# Minibinder variants against an acyl-CoA thioesterase

An arginine at the end of a strand, just before a short turn, is the landmark of this site on an acyl-CoA thioesterase. Beside it lie small nonpolar strand residues and a loop rich in alanine and proline.

Target sequence: MATPDPTPDRHGGGRVAAVERRVEWHDTDAAGHQHHSAVLRWAEDAEAELLRRHGLSHLFGRTPRVRHEVDYRARLRFGERVLARLWVVRVGRASLQYAFTVHGEAGLAAEGRVVVAHAALDAPAATPWPDDVRSTLDAVAGVGGR

Starting binder: VERLRRQLAITERQIPATQAAIDRAFAAERRLGRQDPRIERRMDRGYRALYFLLSRRRRLREAIARVERGEN

Predicted complex (target, then binder):
């Protein structure tokens, strides 16, 4: 069910974080092609960069994943350079939606969305973003800048 | 144990229903062609509900496992 909706186009409404990686042995399956979990890890690396850049490192451990949607467009081989990009597309009251792309040497290899909730470690329910965090997230997304 | 299993069954049925509601909100936004605050609130409510249900499912599974091991 992660793929019935198209990936939204709205990646230009905020700042984009990018990380460059290389496909390593631990990123591959037995046949030497990337394991699908590698794409998610690279997206999370870009997420961490985005959060650090904007002074939001205190959110590490407080944004459990609630949904991933990924379309795989091409395979990536061991040793191939990849560029992962991630940006905020929507700030909810207690959730945050990112879009991401992963490009290999031949072009787009994967693209998708990640949704996280705001919650303390092992908390049973999500809670609204604190006001200062919400203001920062809105600025990152390019929403509500007035 | 039987009460916990009933609660787990309810929770497990609620998860796909909640996912379907989120999917409908995405579809509504795609048809609209722009962001809309009411649709965004629907999505956010859906994600918060989904997080709660996934957390509850995990806790119920753990509680059942403890009872079955005799750790009551």
């Amino acid at each position: 069910m992660a793929t019935p909706d198209p990936t939204p186009d709205r990646h230009g409404g905020g700042r984009v974080a990018a990380v460059e990686r290389r496909v390593e042995w631990h990123d591959t399956d037995a046949a030497g092609h990337q394991h699908h979990s590698a794409v998610l890890r690279w997206a999370e690396d870009a997420e961490a960069e985005l959060l650090r850049r904007h002074g939001l490192s205190h959110l590490f451990g407080r944004t459990p994943r609630v949904r991933h949607e990924v379309d795989y467009r091409a395979r990536l081989r061991f040793g191939e350079r990849v560029l992962a990009r991630l940006w905020v597309v929507r700030v909810g009251r207690a959730s945050l939606q990112y879009a991401f792309t992963v490009h290999g040497e031949a072009g787009l290899a994967a693209e998708g969305r990640v949704v996280v909730a705001h919650a303390a470690l092992d908390a049973p329910a999500a809670t609204p973003w604190p006001d200062d965090v919400r203001s920062t997230l809105d600025a990152v997304a390019g929403v509500g800048g007035r | 144990v039987e009460r916990l299993r009933r609660q787990l069954a309810i929770t497990e049925r609620q998860i796909p229903a909640t996912q379907a509601a989120i999917d409908r909100a995405f579809a509504a936004e795609r048809r609209l062609g722009r962001q809309d605050p009411r649709i965004e609130r629907r999505m956010d409510r859906g994600y918060r509900a989904l997080y709660f249900l996934l957390s509850r499912r995990r806790r119920l599974r753990e509680a059942i496992a403890r009872v079955e091991r005799g750790e009551n």

All structures were computed, and each outcome describes a predicted shift in binding rather than a measurement.

In the starting model, the binder's first helix formed salt bridges from E29 to that arginine, target R90, and from D23 to target R67. Its second helix ran across the turn, strands and loop. Each candidate was built on the running best and compared with it; all mutations were in the binder.

## 1. R30E

R30E left predicted binding about the same and was not kept. Neither side chain at this first-helix position held a steady target contact, although binder Y47 lost its hydrogen bond to target Q97.

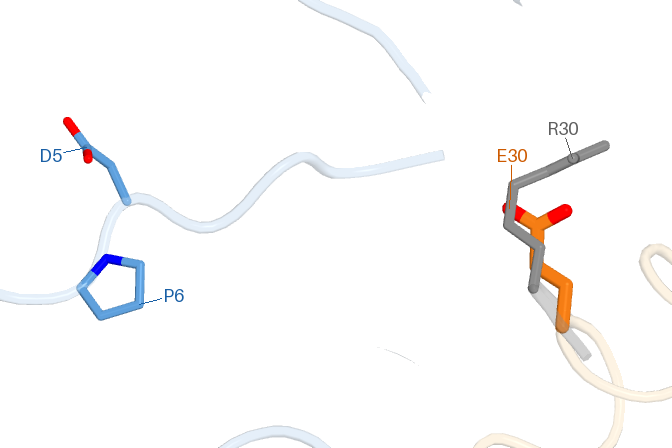
R30E near target D5 and P6, with the old side chain gray, the new one orange and target residues blue. The close-ups each come from a single predicted structure, whose polar contacts are dashed; only those that persist from model to model count as bonds in the text.

## 2. D44N

D44N came out far behind in the prediction and was discarded. From the second helix, D44 had hydrogen-bonded to the backbone of target R93, A94 and S95, and to the S95 side chain. The variant could not be placed reliably. Since asparagine is similar in size, the turn probably favored the charged carboxylate.

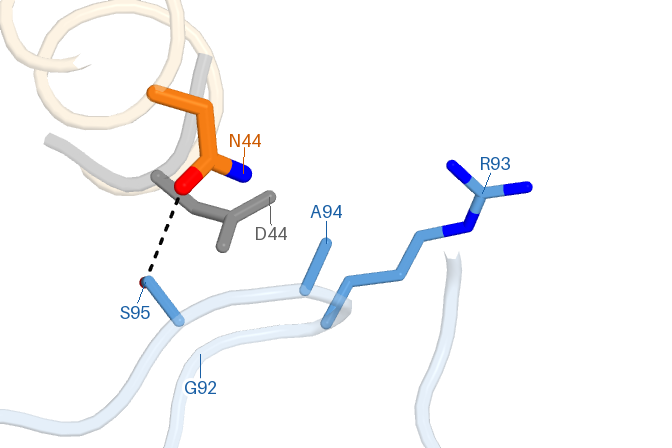
D44N beside target G92, R93, A94 and S95.

## 3. R41E + Y51V

R41E + Y51V finished level in the prediction and was set aside. On the second helix, position 41 had no steady contact either way. Valine retained only A125 from the broad target patch that Y51 had covered. New contacts from binder I22 and F26 to target R67 may have compensated.

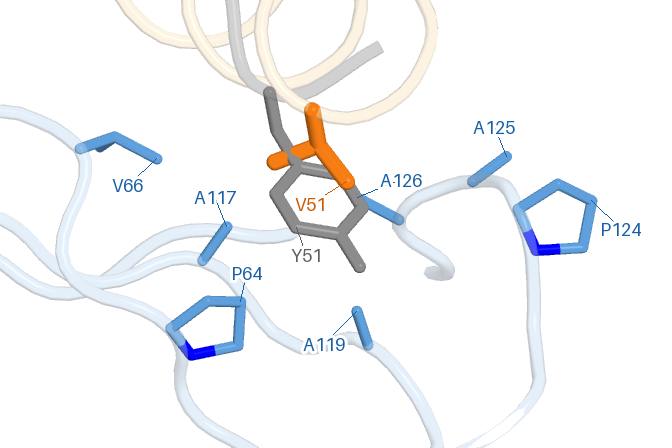
Y51V with target P64, V66, A117, A119 and P124–A126.

## 4. I22V + R30H + R59L

I22V + R30H + R59L was expected to hurt binding and was dropped. Beforehand, binder I22 had grazed target R67, R30 had lacked a steady partner, and R59 had rested against target P124. With no dependable model of the complex, the loss could not be traced to any one mutation.

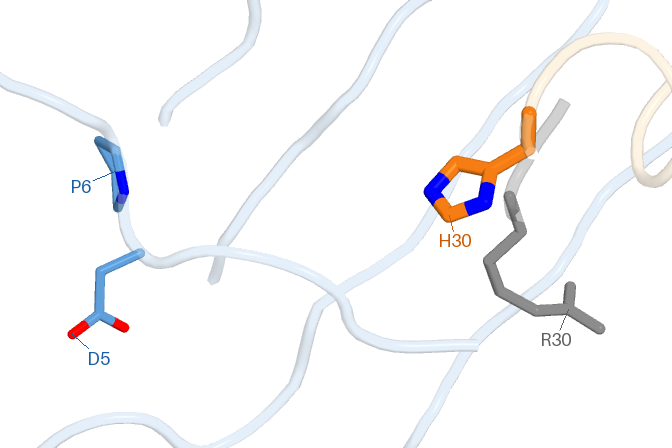
R30H near target D5 and P6.

## 5. L54R

L54R came out ahead in the prediction and became the running best. On the second helix, leucine had scarcely reached target V66, whereas arginine hydrogen-bonded to its backbone. A long hydrogen-bond donor apparently suited this strand better than a nonpolar side chain.

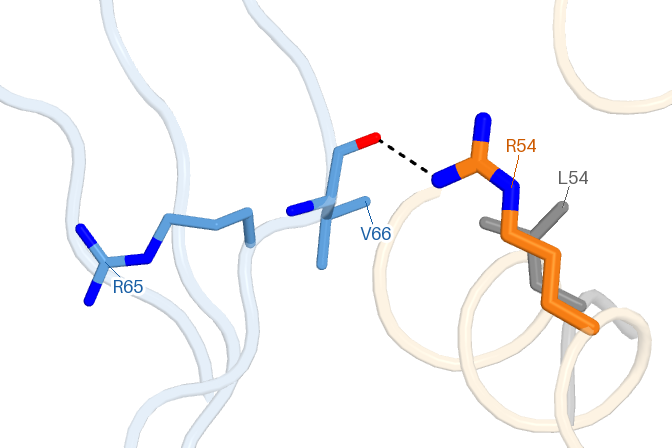
L54R beside target R65 and V66.

## 6. R59L

R59L made no appreciable difference to the prediction, so arginine stayed. Only a glancing contact between the second helix and target P124 disappeared.

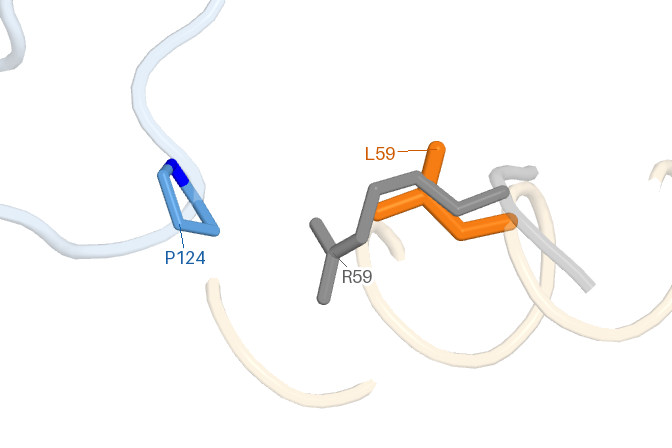
R59L near target P124.

## 7. E40N

E40N was expected to help greatly and was carried forward. This second-helix position exchanged a salt bridge with target R90 for a hydrogen bond while still lying against it. Binder loop residue Q35 also gained contact with R90 and a hydrogen bond to the backbone of target V89. The shorter, neutral amide may have let that loop settle closer.

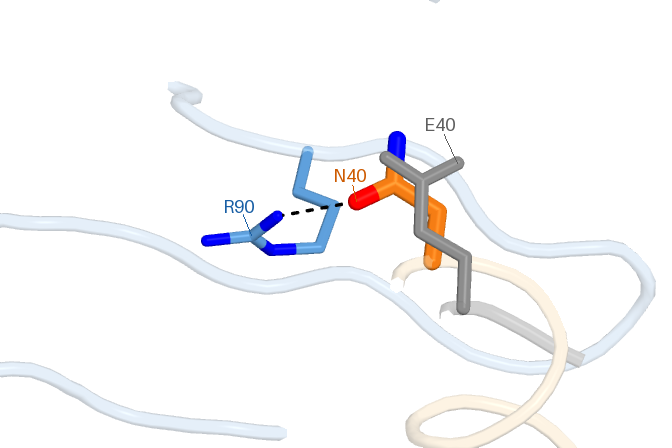
E40N beside target R90.

## 8. R48V + F52E

The prediction put R48V + F52E ahead, and both second-helix mutations were kept. Valine preserved the contact with target A94 and added A126, a plausible match of small nonpolar groups. Where phenylalanine had only brushed target P124 and A125, glutamate lay against A125 and hydrogen-bonded to the A126 backbone. This candidate did not separate their contributions.

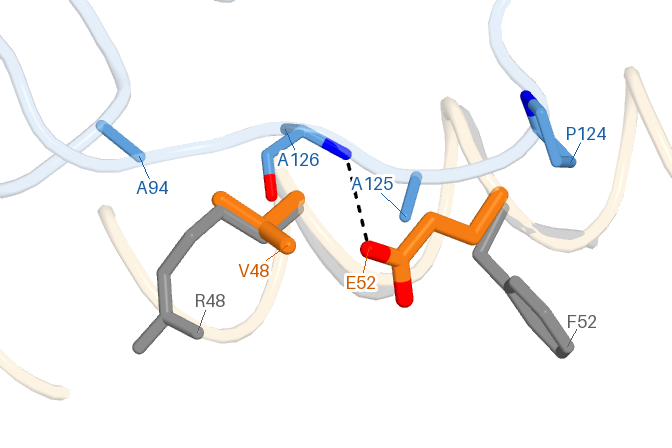
R48V + F52E with target A94 and P124–A126.

## 9. Y47H

Y47H was expected neither to help nor to hurt, and the running best stood. Histidine maintained the second helix's contacts with target V66 and V115 while trading S95 for R67, suggesting that either ring could cover these valines.

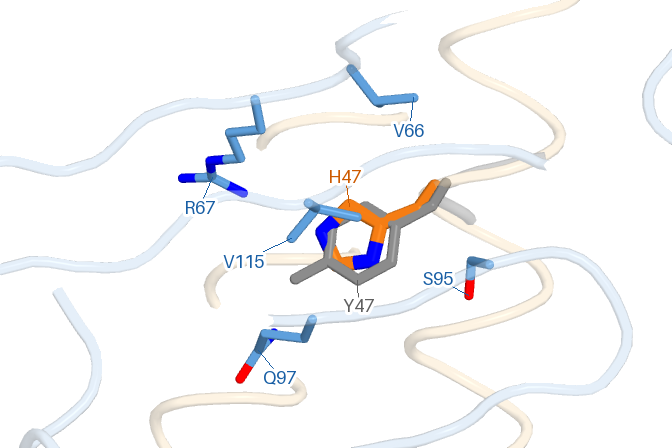
Y47H among target V66, R67, S95, Q97 and V115.

## 10. F26Y + M43L + Y47H

F26Y + M43L + Y47H moved ahead in the prediction, and all three were adopted. On the first helix, F26 had skimmed target R90, whereas Y26 hydrogen-bonded to target Q97. L43 stayed against target R90, and H47 against target V66 and V115. The added hydroxyl offered a plausible explanation, but its effect was not isolated.

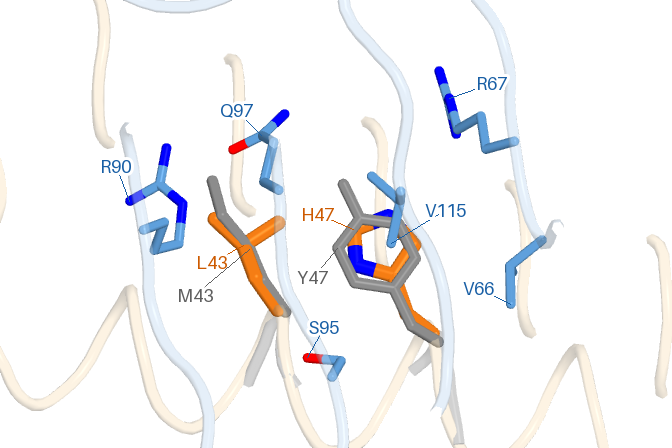
Y47H + M43L with target V66, R90, Q97 and V115.

## 11. N40D + Y51F + E52F

N40D + Y51F + E52F fell behind in the prediction and was rejected. D40 replaced the hydrogen bond to target R90 with a salt bridge. F51 kept broad nonpolar contact but, lacking a hydroxyl, lost the backbone hydrogen bond to target A123, while F52 lost that to target A126. Any of these losses could have contributed.

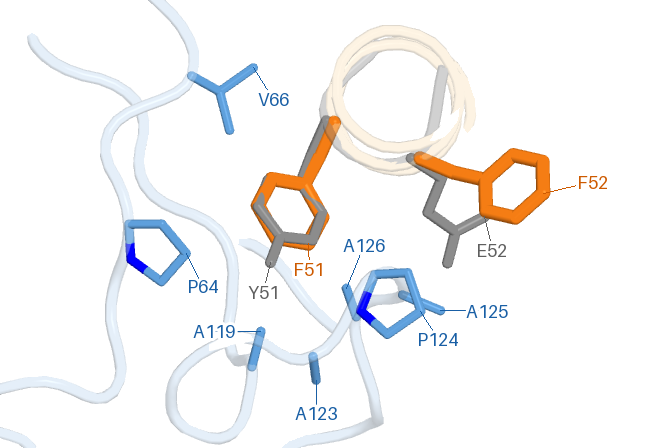
Y51F + E52F with target P64, V66, A119 and A123–A126.

## 12. R31A + R45E

With R31A + R45E, predicted binding hardly moved, and neither mutation was retained. These positions, one on each helix, had no persistent target contact before or after.

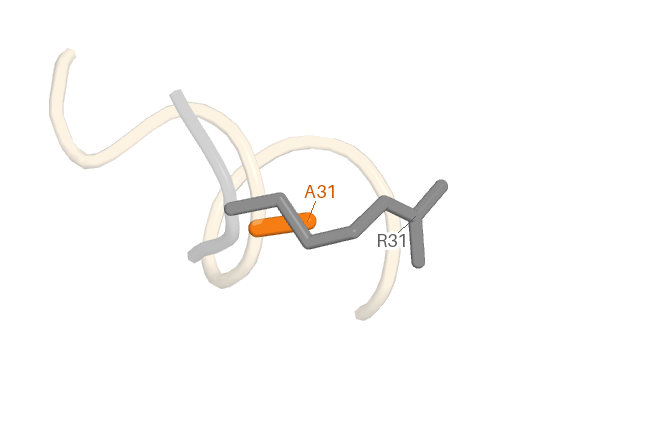
R31A, with no target residue close enough to be drawn.

## 13. D44L

D44L was expected to hurt severely and was discarded. No reliable bound arrangement emerged. A leucine side chain cannot make aspartate's hydrogen bonds to target R93–S95, and together with D44N this pointed to a need for the carboxylate.

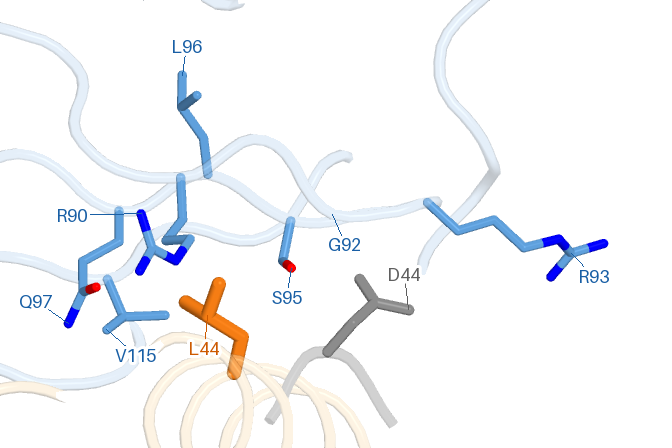
D44L near target R90, G92, R93 and S95.

## 14. E52F

On its own, E52F came out behind in the prediction, so glutamate remained. The ring lay along target P124–A126 but lost the A126 backbone hydrogen bond. Binder Y51 also lost its hydrogen bond to target A123 and its contacts with A117 and A125, suggesting that E52 helped seat its neighbor.

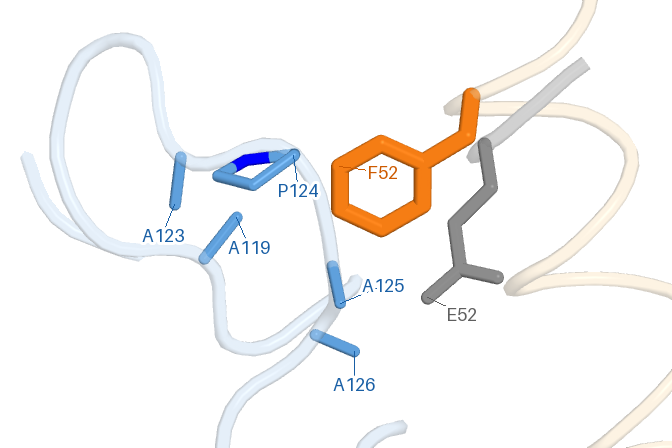
E52F beside target A119 and A123–A126.

## 15. E29L + D44L

The prediction placed E29L + D44L far behind, and the pair was dropped. It removed the carboxylates that had engaged target R90 and the R93–S95 turn, leaving the binder's placement uncertain. Because D44L alone had already caused a large loss, the effect of E29L remained unresolved.

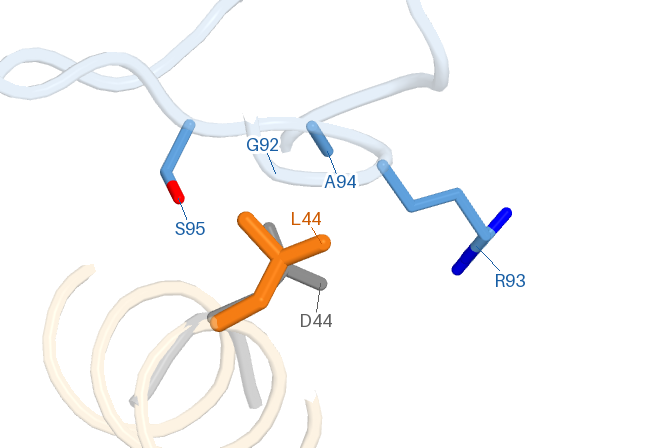
D44L laid onto the earlier design's pose, beside target G92–S95.

## 16. Q35R + Y51V

Q35R + Y51V was expected to hurt and was not adopted. In the binder loop, R35 kept the backbone hydrogen bond to target V89 and gained a salt bridge with target D5, but brought positive charge near target R90. V51 made only faint contacts, and the hydrogen bonds to target A123 and A126 disappeared. Since Y51V had been tolerated in candidate 3, the cost may have come from repulsion or from unsettling the more recently added E52.

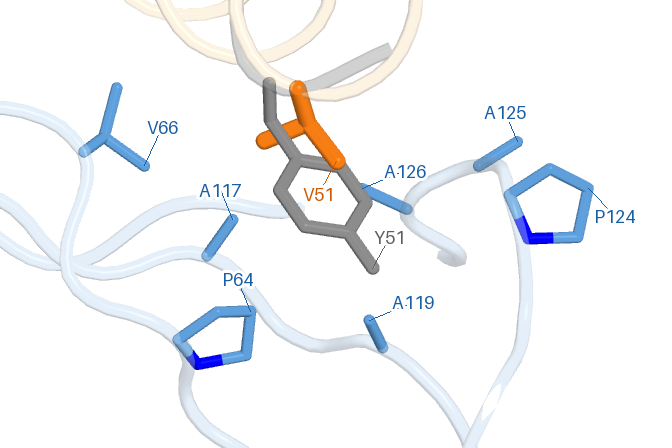
Y51V with target P64, V66, A117, A119 and P124–A126.

## 17. E52D + R54L

E52D + R54L ended behind the running best in the prediction and was set aside. Aspartate preserved glutamate's contacts with target A125 and A126, whereas leucine lost the backbone hydrogen bond to target V66. Given candidate 5, R54L was the likelier cause.

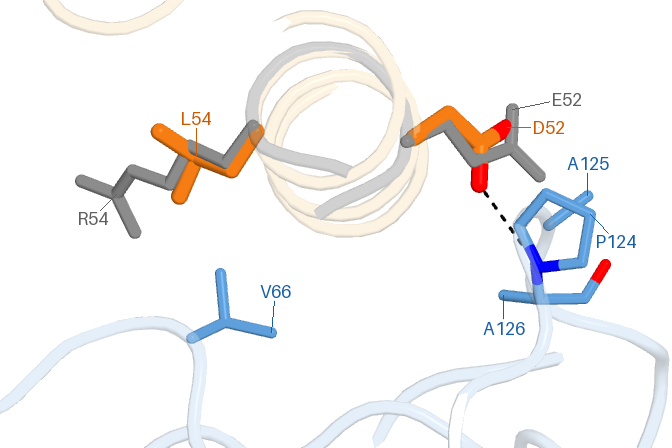
E52D + R54L with target V66 and P124–A126.

## 18. R30E

R30E, made on the updated binder, drew level in the prediction and was not kept. Arginine had only grazed target M1, and glutamate found no steady partner.

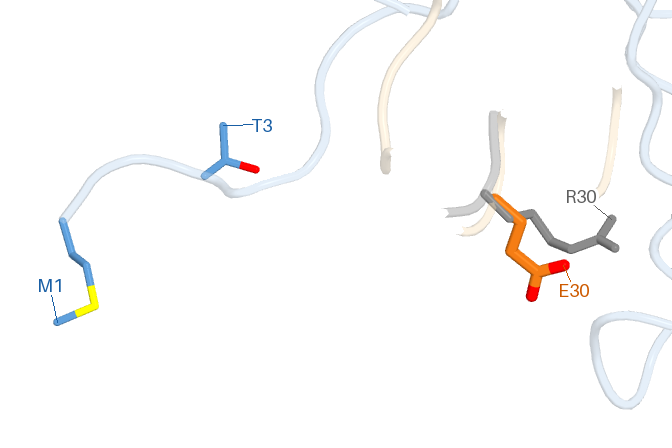
R30E near target M1 and T3.

## The overall best and what the predictions favored

Candidate 10 was the overall best, carrying F26Y + E40N + M43L + Y47H + R48V + F52E + L54R. It came out far ahead of the start in the prediction, with a confidently modelled interface.

Final binder: VERLRRQLAITERQIPATQAAIDRAYAAERRLGRQDPRINRRLDRGHVALYELRSRRRRLREAIARVERGEN

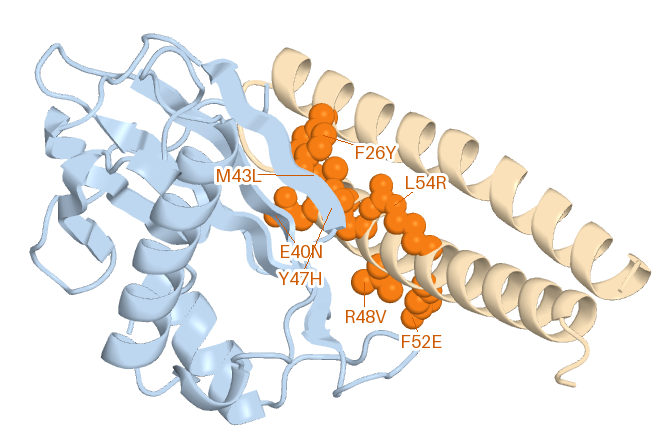
The final complex, with the target pale blue, the binder pale orange and side chains that differ from the start as orange spheres.

The predictions favored hydrogen bonds to the target's backbone. The clearest preference was for aspartate at binder position 44, facing the target R93–S95 turn. Arginine was preferred at 54, reaching target V66, and glutamate at 52, reaching target A126. Binder Y51 and Q35 made similar bonds, although neither was tested alone.

Around target R90, the binder fared much better with asparagine than glutamate at 40, alongside E29 and L43. The best design also covered the target's valines and alanines with rings at 47 and 51 and nonpolar side chains at 48 and 50, while binder Y26 hydrogen-bonded to target Q97.

Charge changes at binder positions 30, 31, 45 and 59 appeared to offer little. The predictions argued against nonpolar replacements at 52 or 54 and, most strongly, against giving up the carboxylate at 44.